# A minibinder against a glutathione-dependent peroxiredoxin

The target was a glutathione-dependent peroxiredoxin from Gammaproteobacteria, a member of an enzyme family that reduces peroxides. Its binding site comprised the stretch from M112 to L119, including a short helix at S115–F117, together with P42, T46, P47, R125 and the loop containing P143 and G144.

Target sequence: MTININDQFPSVTVTVIANGEIGTKESVDLLKDKKFLLVGVPGAFTPTCHGSHLPGYVENLSKFNKKDLNVIFISVNDPFVIQAWADASNANDIIMIADGNCNLTNELGLKMDGSAFGLGDRCKRFAMLIEDGKVTSIDIEEPGALEVSSAQYQLAKI

Starting binder, 87 residues: SRELKRQALDIFASVNPDFLKAPEAERNHQASKALEQVIKARPKTEEEFEAFAKKSVDVWVEFTRFTKAELHEIFRRVWEAVKAANN

The predicted pose of the binder on its target:
Amino acid sequence: MTININDQFPSVTVTVIANGEIGTKESVDLLKDKKFLLVGVPGAFTPTCHGSHLPGYVENLSKFNKKDLNVIFISVNDPFVIQAWADASNANDIIMIADGNCNLTNELGLKMDGSAFGLGDRCKRFAMLIEDGKVTSIDIEEPGALEVSSAQYQLAKI
Amino acid sequence: SRELKRQALDIFASVNPDFLKAPEAERNHQASKALEQVIKARPKTEEEFEAFAKKSVDVWVEFTRFTKAELHEIFRRVWEAVKAANN
């Protein structure tokens, strides 16, 4: 595990999808001054991600916002796939990071190996709390699980 | 082979009939990948199979609608089909 609680979040350029727009931002600028819940998923449109994980956050987004916790999703997909996923999921109000080159995922030490399935390197399922650029909580799922990174679990924590 | 591919498709559908609701291209891809992985690994003992299956199941459970138990059963039956075809 590369990233630990109390570490500063890595300083990298990220591709961000928000409100139907694809853009570029520095992670330090994206994550400063506020609280963020970074939710990692193995891939857009994959069964658990599409069927349960993202919908849970869409349905509960107002509850996170009420607590000043800004939800961000990340996956190892290109920005065009991520935009299509946000549209299909009615999730355009959730900020998403398209980590298509796997650079941020690798910096975090949260890769999973999807190469045997034709997917290359992918992102583990997790939820990470970031306060003013500092990692204050990390919950990583066991393979196939959707428990500790779910919207319900994370809401009960805060 | 075409026969092994057909057997793999039948195995997937038998383990979880919801497999048949997926698009044909997705079903063919999953069946082909399961065969490819078993043939490449070519486990010769129960111990080798279990090691292969654990590693494969942990990846597949993230990218398919199957449970770990369903995937383990799929891989076992595909392994048996591949062994039978080599005789």
């Amino acid at each position: 595990m590369t990233i630990n609680i109390n570490d500063q979040f890595p300083s990298v350029t990220v591709t961000v999808i928000a409100n139907g727009e694809i853009g570029t931002k520095e992670s330090v600028d994206l994550l400063k001054d506020k609280k963020f819940l970074l939710v990692g998923v193995p891939g857009a449109f994959t069964p658990t991600c599409h069927g349960s994980h993202l919908p849970g956050y869409v349905e509960n987004l107002s509850k996170f916002n009420k607590k000043d916790l800004n939800v961000i999703f990340i996956s190892v997909n290109d920005p065009f796939v991520i935009q299509a996923w946000a549209d299909a999921s009615n999730a355009n109000d959730i900020i998403m990071i398209a980590d298509g080159n796997c650079n941020l995922t690798n910096e975090l030490g949260l890769k999973m190996d999807g190469s045997a399935f034709g997917l290359g390197d992918r992102c583990k399922r997790f939820a990470m709390l970031i306060e003013d650029g500092k990692v204050t909580s990390i919950d990583i799922e066991e393979p196939g699980a959707l428990e500790v990174s779910s919207a319900q679990y994370q809401l009960a924590k805060i | 082979s075409r026969e092994l591919k057909r057997q793999a498709l039948d195995i997937f559908a038998s383990v979880n009939p919801d497999f048949l609701k997926a698009p044909e291209a997705e079903r063919n891809h999953q069946a082909s990948k399961a065969l490819e992985q078993v043939i490449k690994a070519r486990p010769k003992t129960e111990e080798e199979f279990e090691a292969f299956a654990k590693k494969s199941v942990d990846v597949w459970v993230e990218f398919t609608r199957f449970t770990k138990a369903e995937l383990h059963e799929i891989f076992r039956r595909v392994w048996e089909a591949v062994k039978a075809a080599n005789n």

The binder met this site mainly through helix 4, with additional contacts from helices 3 and 5. Each variant was made from the working design, the best one so far, and compared with it. Every structure and outcome described here was computed by a predictive model, and binding was never measured.

## Helix 4 and the target's P143–G144 loop

With V61I+R65M, predicted affinity fell. Binder V61 had rested against target P143 and G144, while R65 had no consistent partner. The model could not place the variant reliably, leaving its contacts unknown. The larger isoleucine may have crowded the loop, but its effect could not be separated from that of the methionine.

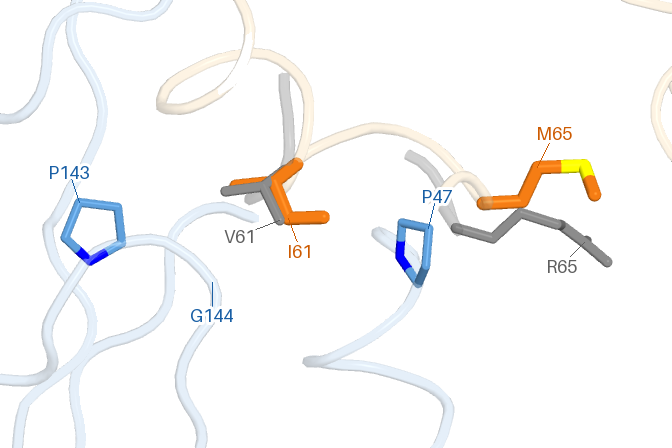
V61I+R65M near target P47, P143 and G144, with old side chains in gray, new ones in orange and target residues in blue. These views use one predicted model apiece and draw its polar contacts as dashes; the text goes by what most predictions agree on, which may be fewer bonds.

Q30N+E62L gave a predicted loss. Binder Q30 had only grazed target F117, but E62 had formed a salt bridge with R125, hydrogen-bonded to the G144 backbone and touched M112. No dependable binding geometry emerged. Leucine has neither a charge nor a polar tip, making it the likelier cause.

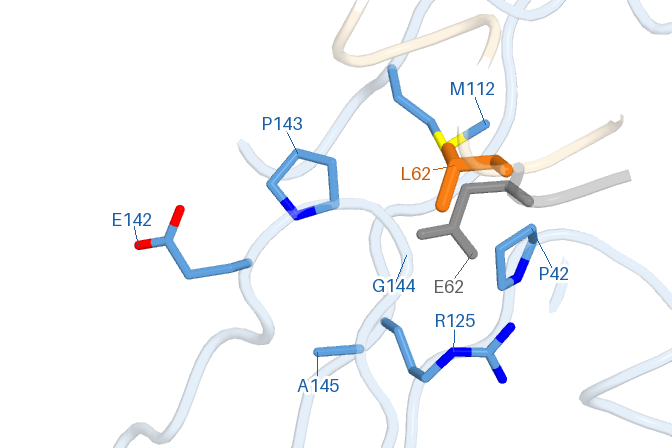
E62L among target M112, R125, P143 and G144.

The single change D58M was predicted to be damaging. The binder's aspartate had lain against target P143, and with methionine the placement became uncertain. A greasier side chain might seem a natural partner for proline, and the original contact did not explain why it fared worse.

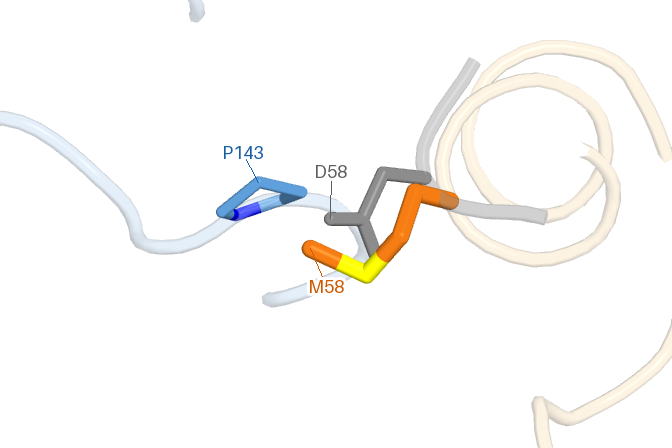
D58M beside target P143.

## The target surface around P42 and M112

Predicted affinity dropped with E62G+F63M+K68A. Binder F63 had nestled among target P42, T46, M112, F117 and L119, and K68 had touched P143 and hydrogen-bonded to its backbone. The variant, which had no trustworthy docked structure, gave up the ring, the lysine and the glutamate facing R125 all at once. Glycine may also have loosened helix 4.

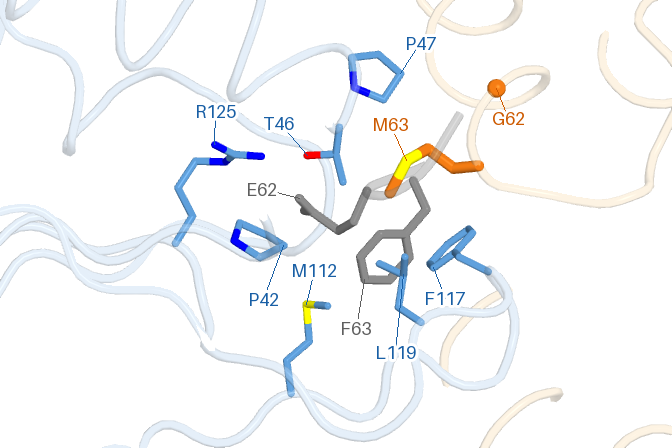
F63M+E62G with target P42, T46, M112, F117, L119 and R125.

V59Y+F63L also brought a predicted loss. Binder V59 had just brushed target D113 and G114, and the new contacts could not be established. Leucine kept position 63 hydrophobic but may have filled its hollow less well than a flat ring. Alternatively, tyrosine may have been too bulky at 59.

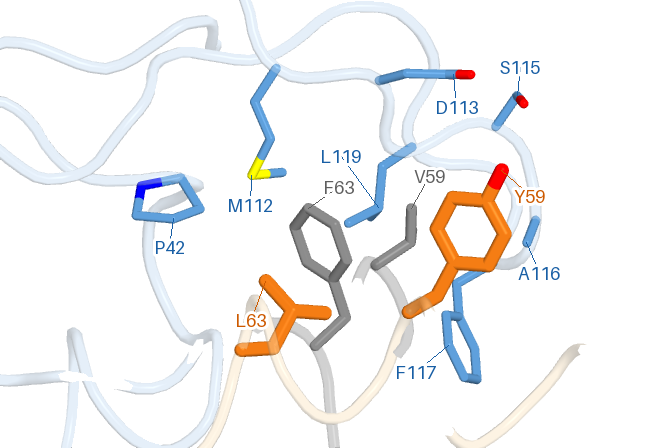
F63L+V59Y near target P42, M112, D113, F117 and L119.

For Q30L+V59Y+E62L, predicted affinity fell, and the binder's position was unresolved. Two marginal contacts, at binder positions 30 and 59, changed along with the salt bridge to target R125. The added hydrophobic bulk apparently offered no substitute for that charge pairing.

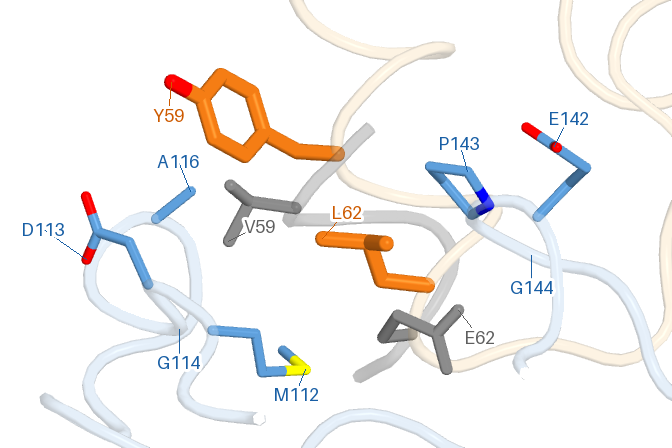
E62L+V59Y beside target M112, D113, G114, P143 and G144.

Q30E+V61I+E62P was predicted to be damaging and yielded no reliable complex. Proline removed the carboxylate that had faced target R125. Lacking a backbone NH, it could also have distorted the end of binder helix 4, though the other changes may have contributed. The starting sequence remained the working design.

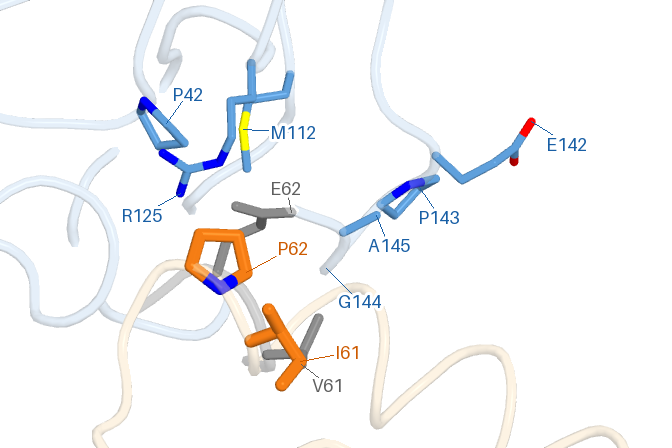
E62P+V61I near target M112, R125, P143 and G144.

## The target's A116–F117 helix and its neighbors

S56M produced a predicted gain and became the working design. The binder's serine had made no lasting contact, whereas methionine reached target A116. Binder H29 and K33 also settled against F117, with H29 hydrogen-bonding to its backbone. The longer nonpolar side chain probably covered the alanine's methyl group and helped seat neighboring helix 3.

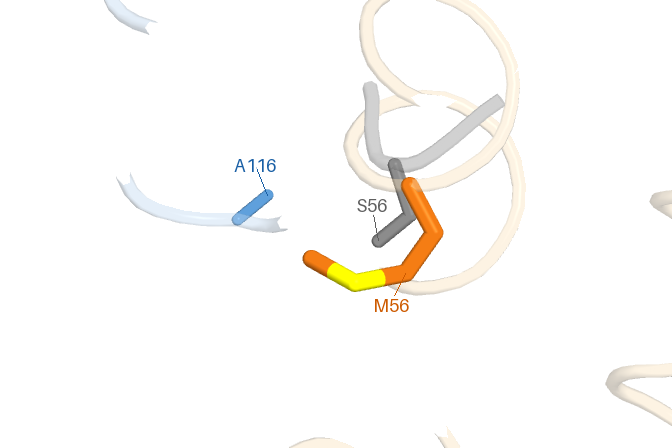
S56M beside target A116.

With K33L+F63Y, predicted affinity rose, and both changes were carried forward. Leucine maintained the lysine's contact with target F117. Tyrosine kept the phenylalanine's partners and added a hydrogen bond to the P42 backbone. Elsewhere, binder Q37 gained hydrogen bonds to the backbone of S115 and A116, while H29 lost its bond to F117. Preserving the ring while adding a polar contact may have helped, but neither change was tested alone.

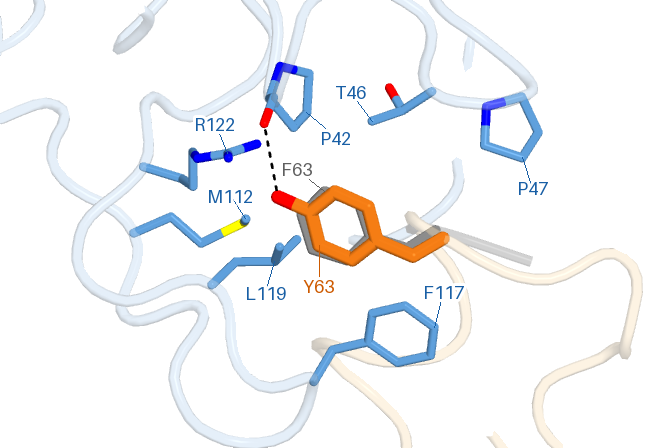
F63Y among target P42, T46, M112, F117 and L119.

L33H+W60R+Y63R caused a large predicted loss. All three original binder residues had touched target F117, and W60 had also contacted A116 and hydrogen-bonded to its backbone. The variant could not be docked with any certainty. Replacing two aromatic rings with arginines probably forced charge onto a largely nonpolar surface.

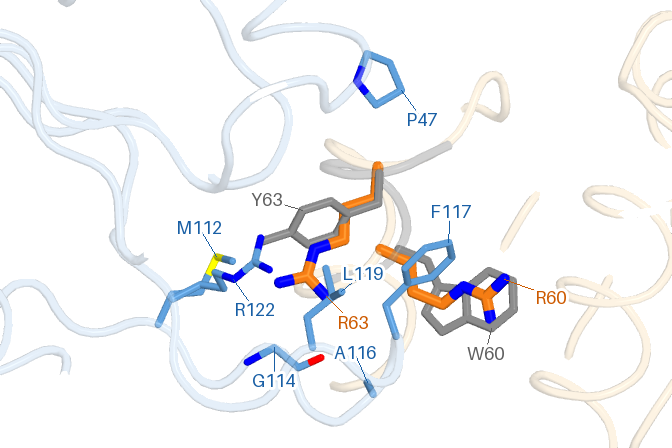
Y63R+W60R, with the variant laid onto the earlier design's pose, near target M112, A116, F117 and L119.

E26S+W60F was predicted to be damaging. Binder position 26 had no regular target contact in either form. Phenylalanine still lay against target A116 and F117 but lacked the indole NH needed for the tryptophan's hydrogen bond. Binder Q37 lost its bonds to S115 and A116, and Q30 left F117, although E62 gained contact with M112 and P143. In this setting, the lost polar contacts may have outweighed the added packing.

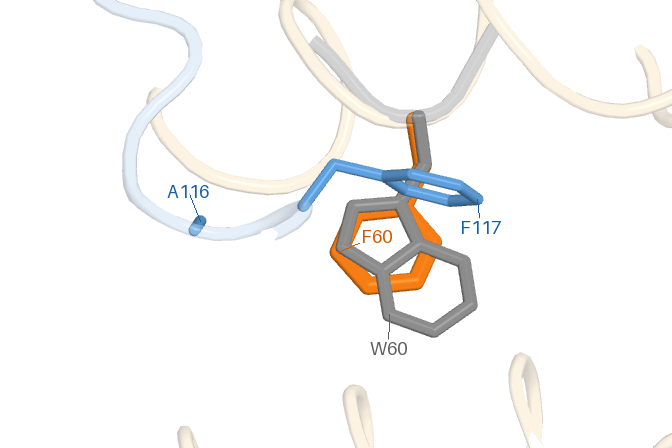
W60F against target A116 and F117.

Predicted affinity fell sharply with M56F+E62Y, and no credible arrangement was found. A rigid ring replaced the flexible binder methionine beside target A116, while tyrosine displaced the glutamate that had engaged R125 and G144. Crowding, loss of the salt bridge or both could have been responsible.

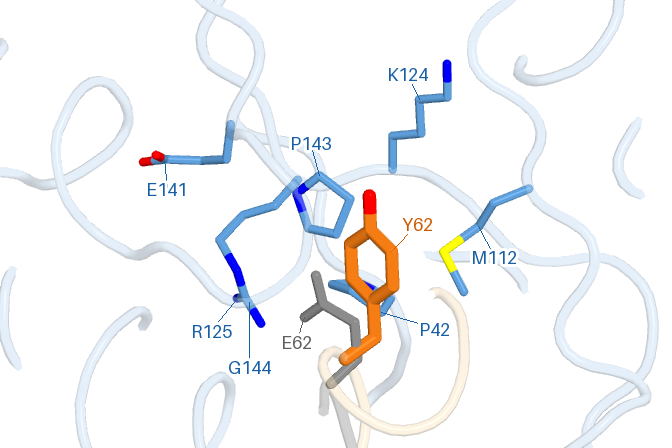
E62Y near target M112, R125, P143 and G144.

L33R+M56G+D58R likewise gave a large predicted loss. The original binder residues had contacted target F117, A116 and P143, respectively; where their replacements sat was unclear. Glycine removed the side chain that had helped at 56, and the charge at 58 was reversed. The result therefore said little about arginine at 33 on its own.

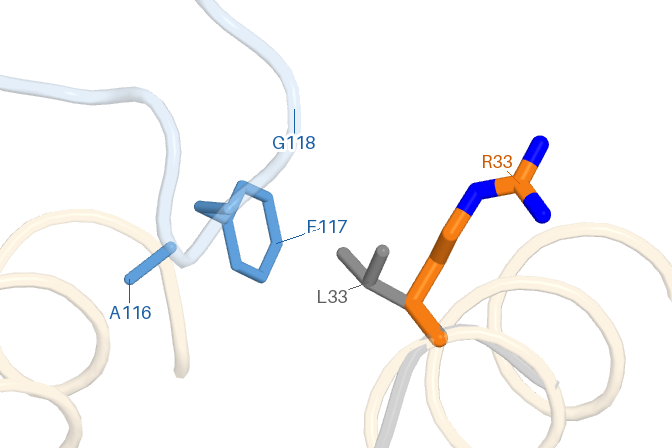
L33R, with the variant laid onto the earlier design's pose, beside target A116, F117 and G118.

L33F+K55Y+E62L was predicted to be severely damaging, with no settled binding mode. It put rings at binder position 33, next to target F117, and at 55, which had only skimmed A116. It also removed the glutamate facing R125, a feature shared with several earlier losses and a plausible cause here.

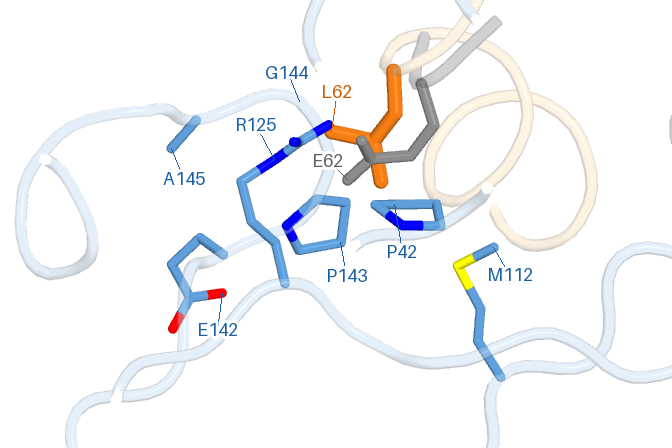
E62L, with the variant laid onto the earlier design's pose, near target M112, R125, P143 and G144.

L33R+W60F+Y63F was predicted to be advantageous and became the working design. Binder R33 retained contact with target F117 and hydrogen-bonded to the backbone of S115 and A116, which Q37 ceased to do. Both phenylalanines kept their predecessors' packing partners but gave up their hydrogen bonds. Binder H29 regained its bond to F117, and E62 touched M112.

W60F had thus appeared in both a predicted loss and a predicted gain. Arginine may have supplied polar contacts that were missing in E26S+W60F, though no single change could be credited.

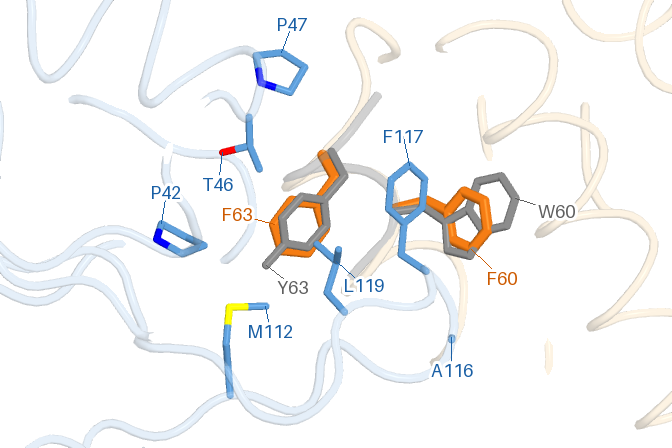
Y63F+W60F with target P42, T46, M112, A116, F117 and L119.

## The binder's outlying positions

Predicted affinity rose with K21N+A22E+I74V, and all three changes were kept. They lay in binder helix 2, the following loop and helix 5, respectively. None made a sustained target contact before or after, so the contacts did not explain the gain. An effect on the binder's own fold or charge was possible.

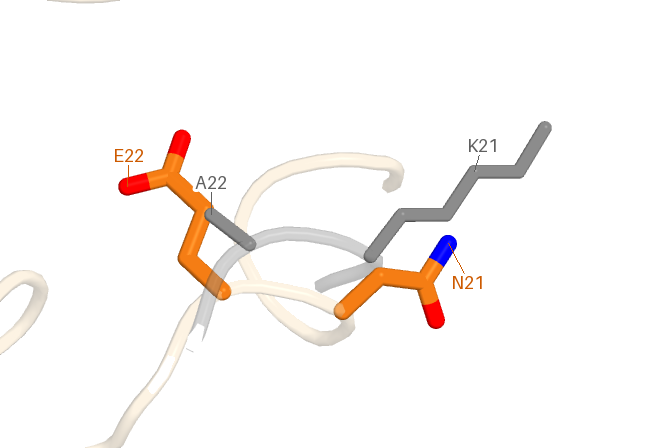
K21N+A22E, with no target residue close enough to be drawn.

## Polar contacts at the target's R125 and A116

F60Y+E62M+R65Y led to a steep predicted loss. Binder Y60 kept its contacts with target A116 and F117 and added a hydrogen bond to the A116 backbone. Y65 touched P47, as the arginine had come to do. M62 lay against P42, M112 and P143, but the salt bridge to R125 and the hydrogen bond to G144 were gone. Their loss was the most evident explanation, suggesting that nonpolar contact could not replace the carboxylate.

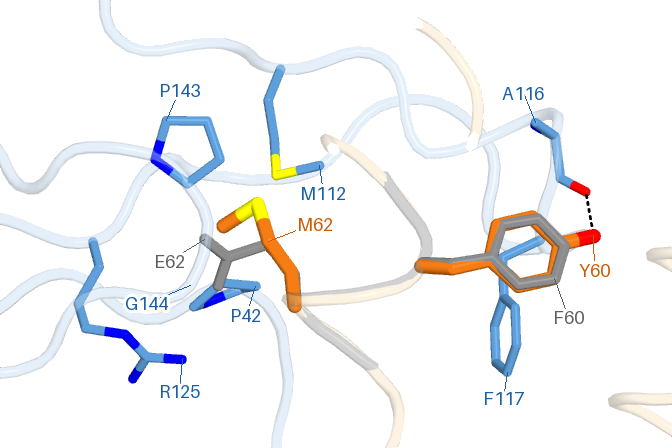
E62M+F60Y among target P42, M112, A116, F117, R125, P143 and G144.

R33M was predicted to be tolerated, with essentially no change, and the working design kept its arginine. The binder's methionine preserved contact with target F117 while giving up the hydrogen bonds to S115 and A116. Those bonds therefore seemed dispensable here, or were offset by methionine's nonpolar contact.

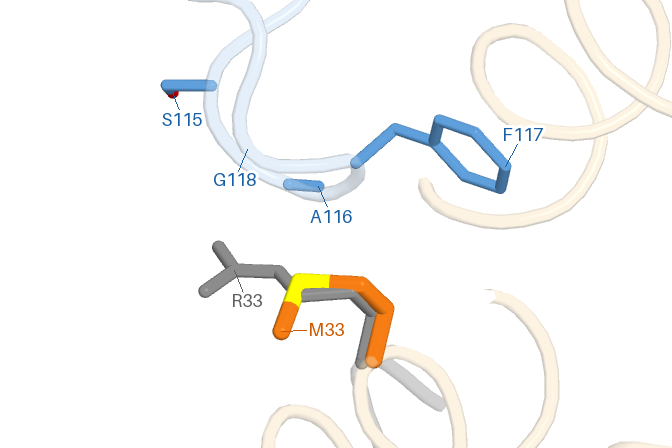
R33M beside target S115, A116, F117 and G118.

## The assembled interface

The best design overall was the one reached with K21N+A22E+I74V. It differed from the start by K21N+A22E+K33R+S56M+W60F+I74V, had a confidently modelled interface and represented a large predicted gain.

Final binder: SRELKRQALDIFASVNPDFLNEPEAERNHQASRALEQVIKARPKTEEEFEAFAKKMVDVFVEFTRFTKAELHEVFRRVWEAVKAANN

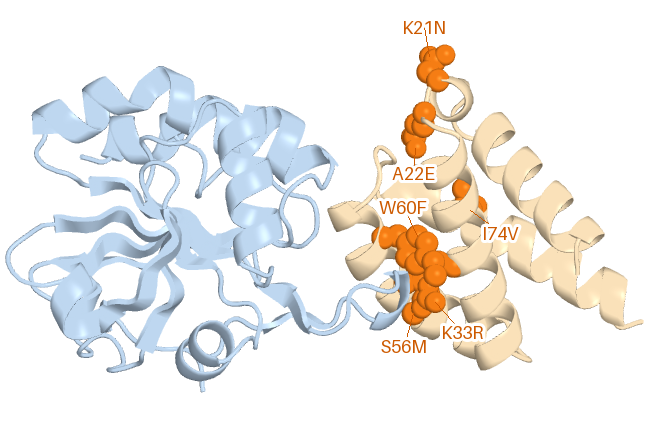
The whole final complex, with the target in pale blue, the binder in pale orange and side chains that differ from the start as orange spheres.

## What the target wanted from a binder

The predictions favored nonpolar cover for target A116 and F117. Methionine at binder position 56 gave the clearest evidence, as the only gain traced to a single change. An aromatic ring at 60 and a side chain with a substantial hydrocarbon portion at 33, such as arginine or methionine, completed this cover alongside H29.

At binder position 63, they favored phenylalanine or tyrosine in the hollow lined by target P42, T46, M112, F117 and L119. At 62 they favored glutamate, paired with R125 and the G144 backbone. Every variant replacing it lost predicted affinity, although each also carried other changes. Binder D58, V61 and K68 were best left in place against P143.

The patterns to avoid, according to the predictions, were loss of the carboxylate at 62, nonaromatic residues at 60 or 63, methionine at 58, and glycine or proline in helix 4. Extra hydrogen bonds to the target backbone were no guarantee of a predicted gain, and seemed to matter less than keeping the aromatic contacts and the salt bridge together.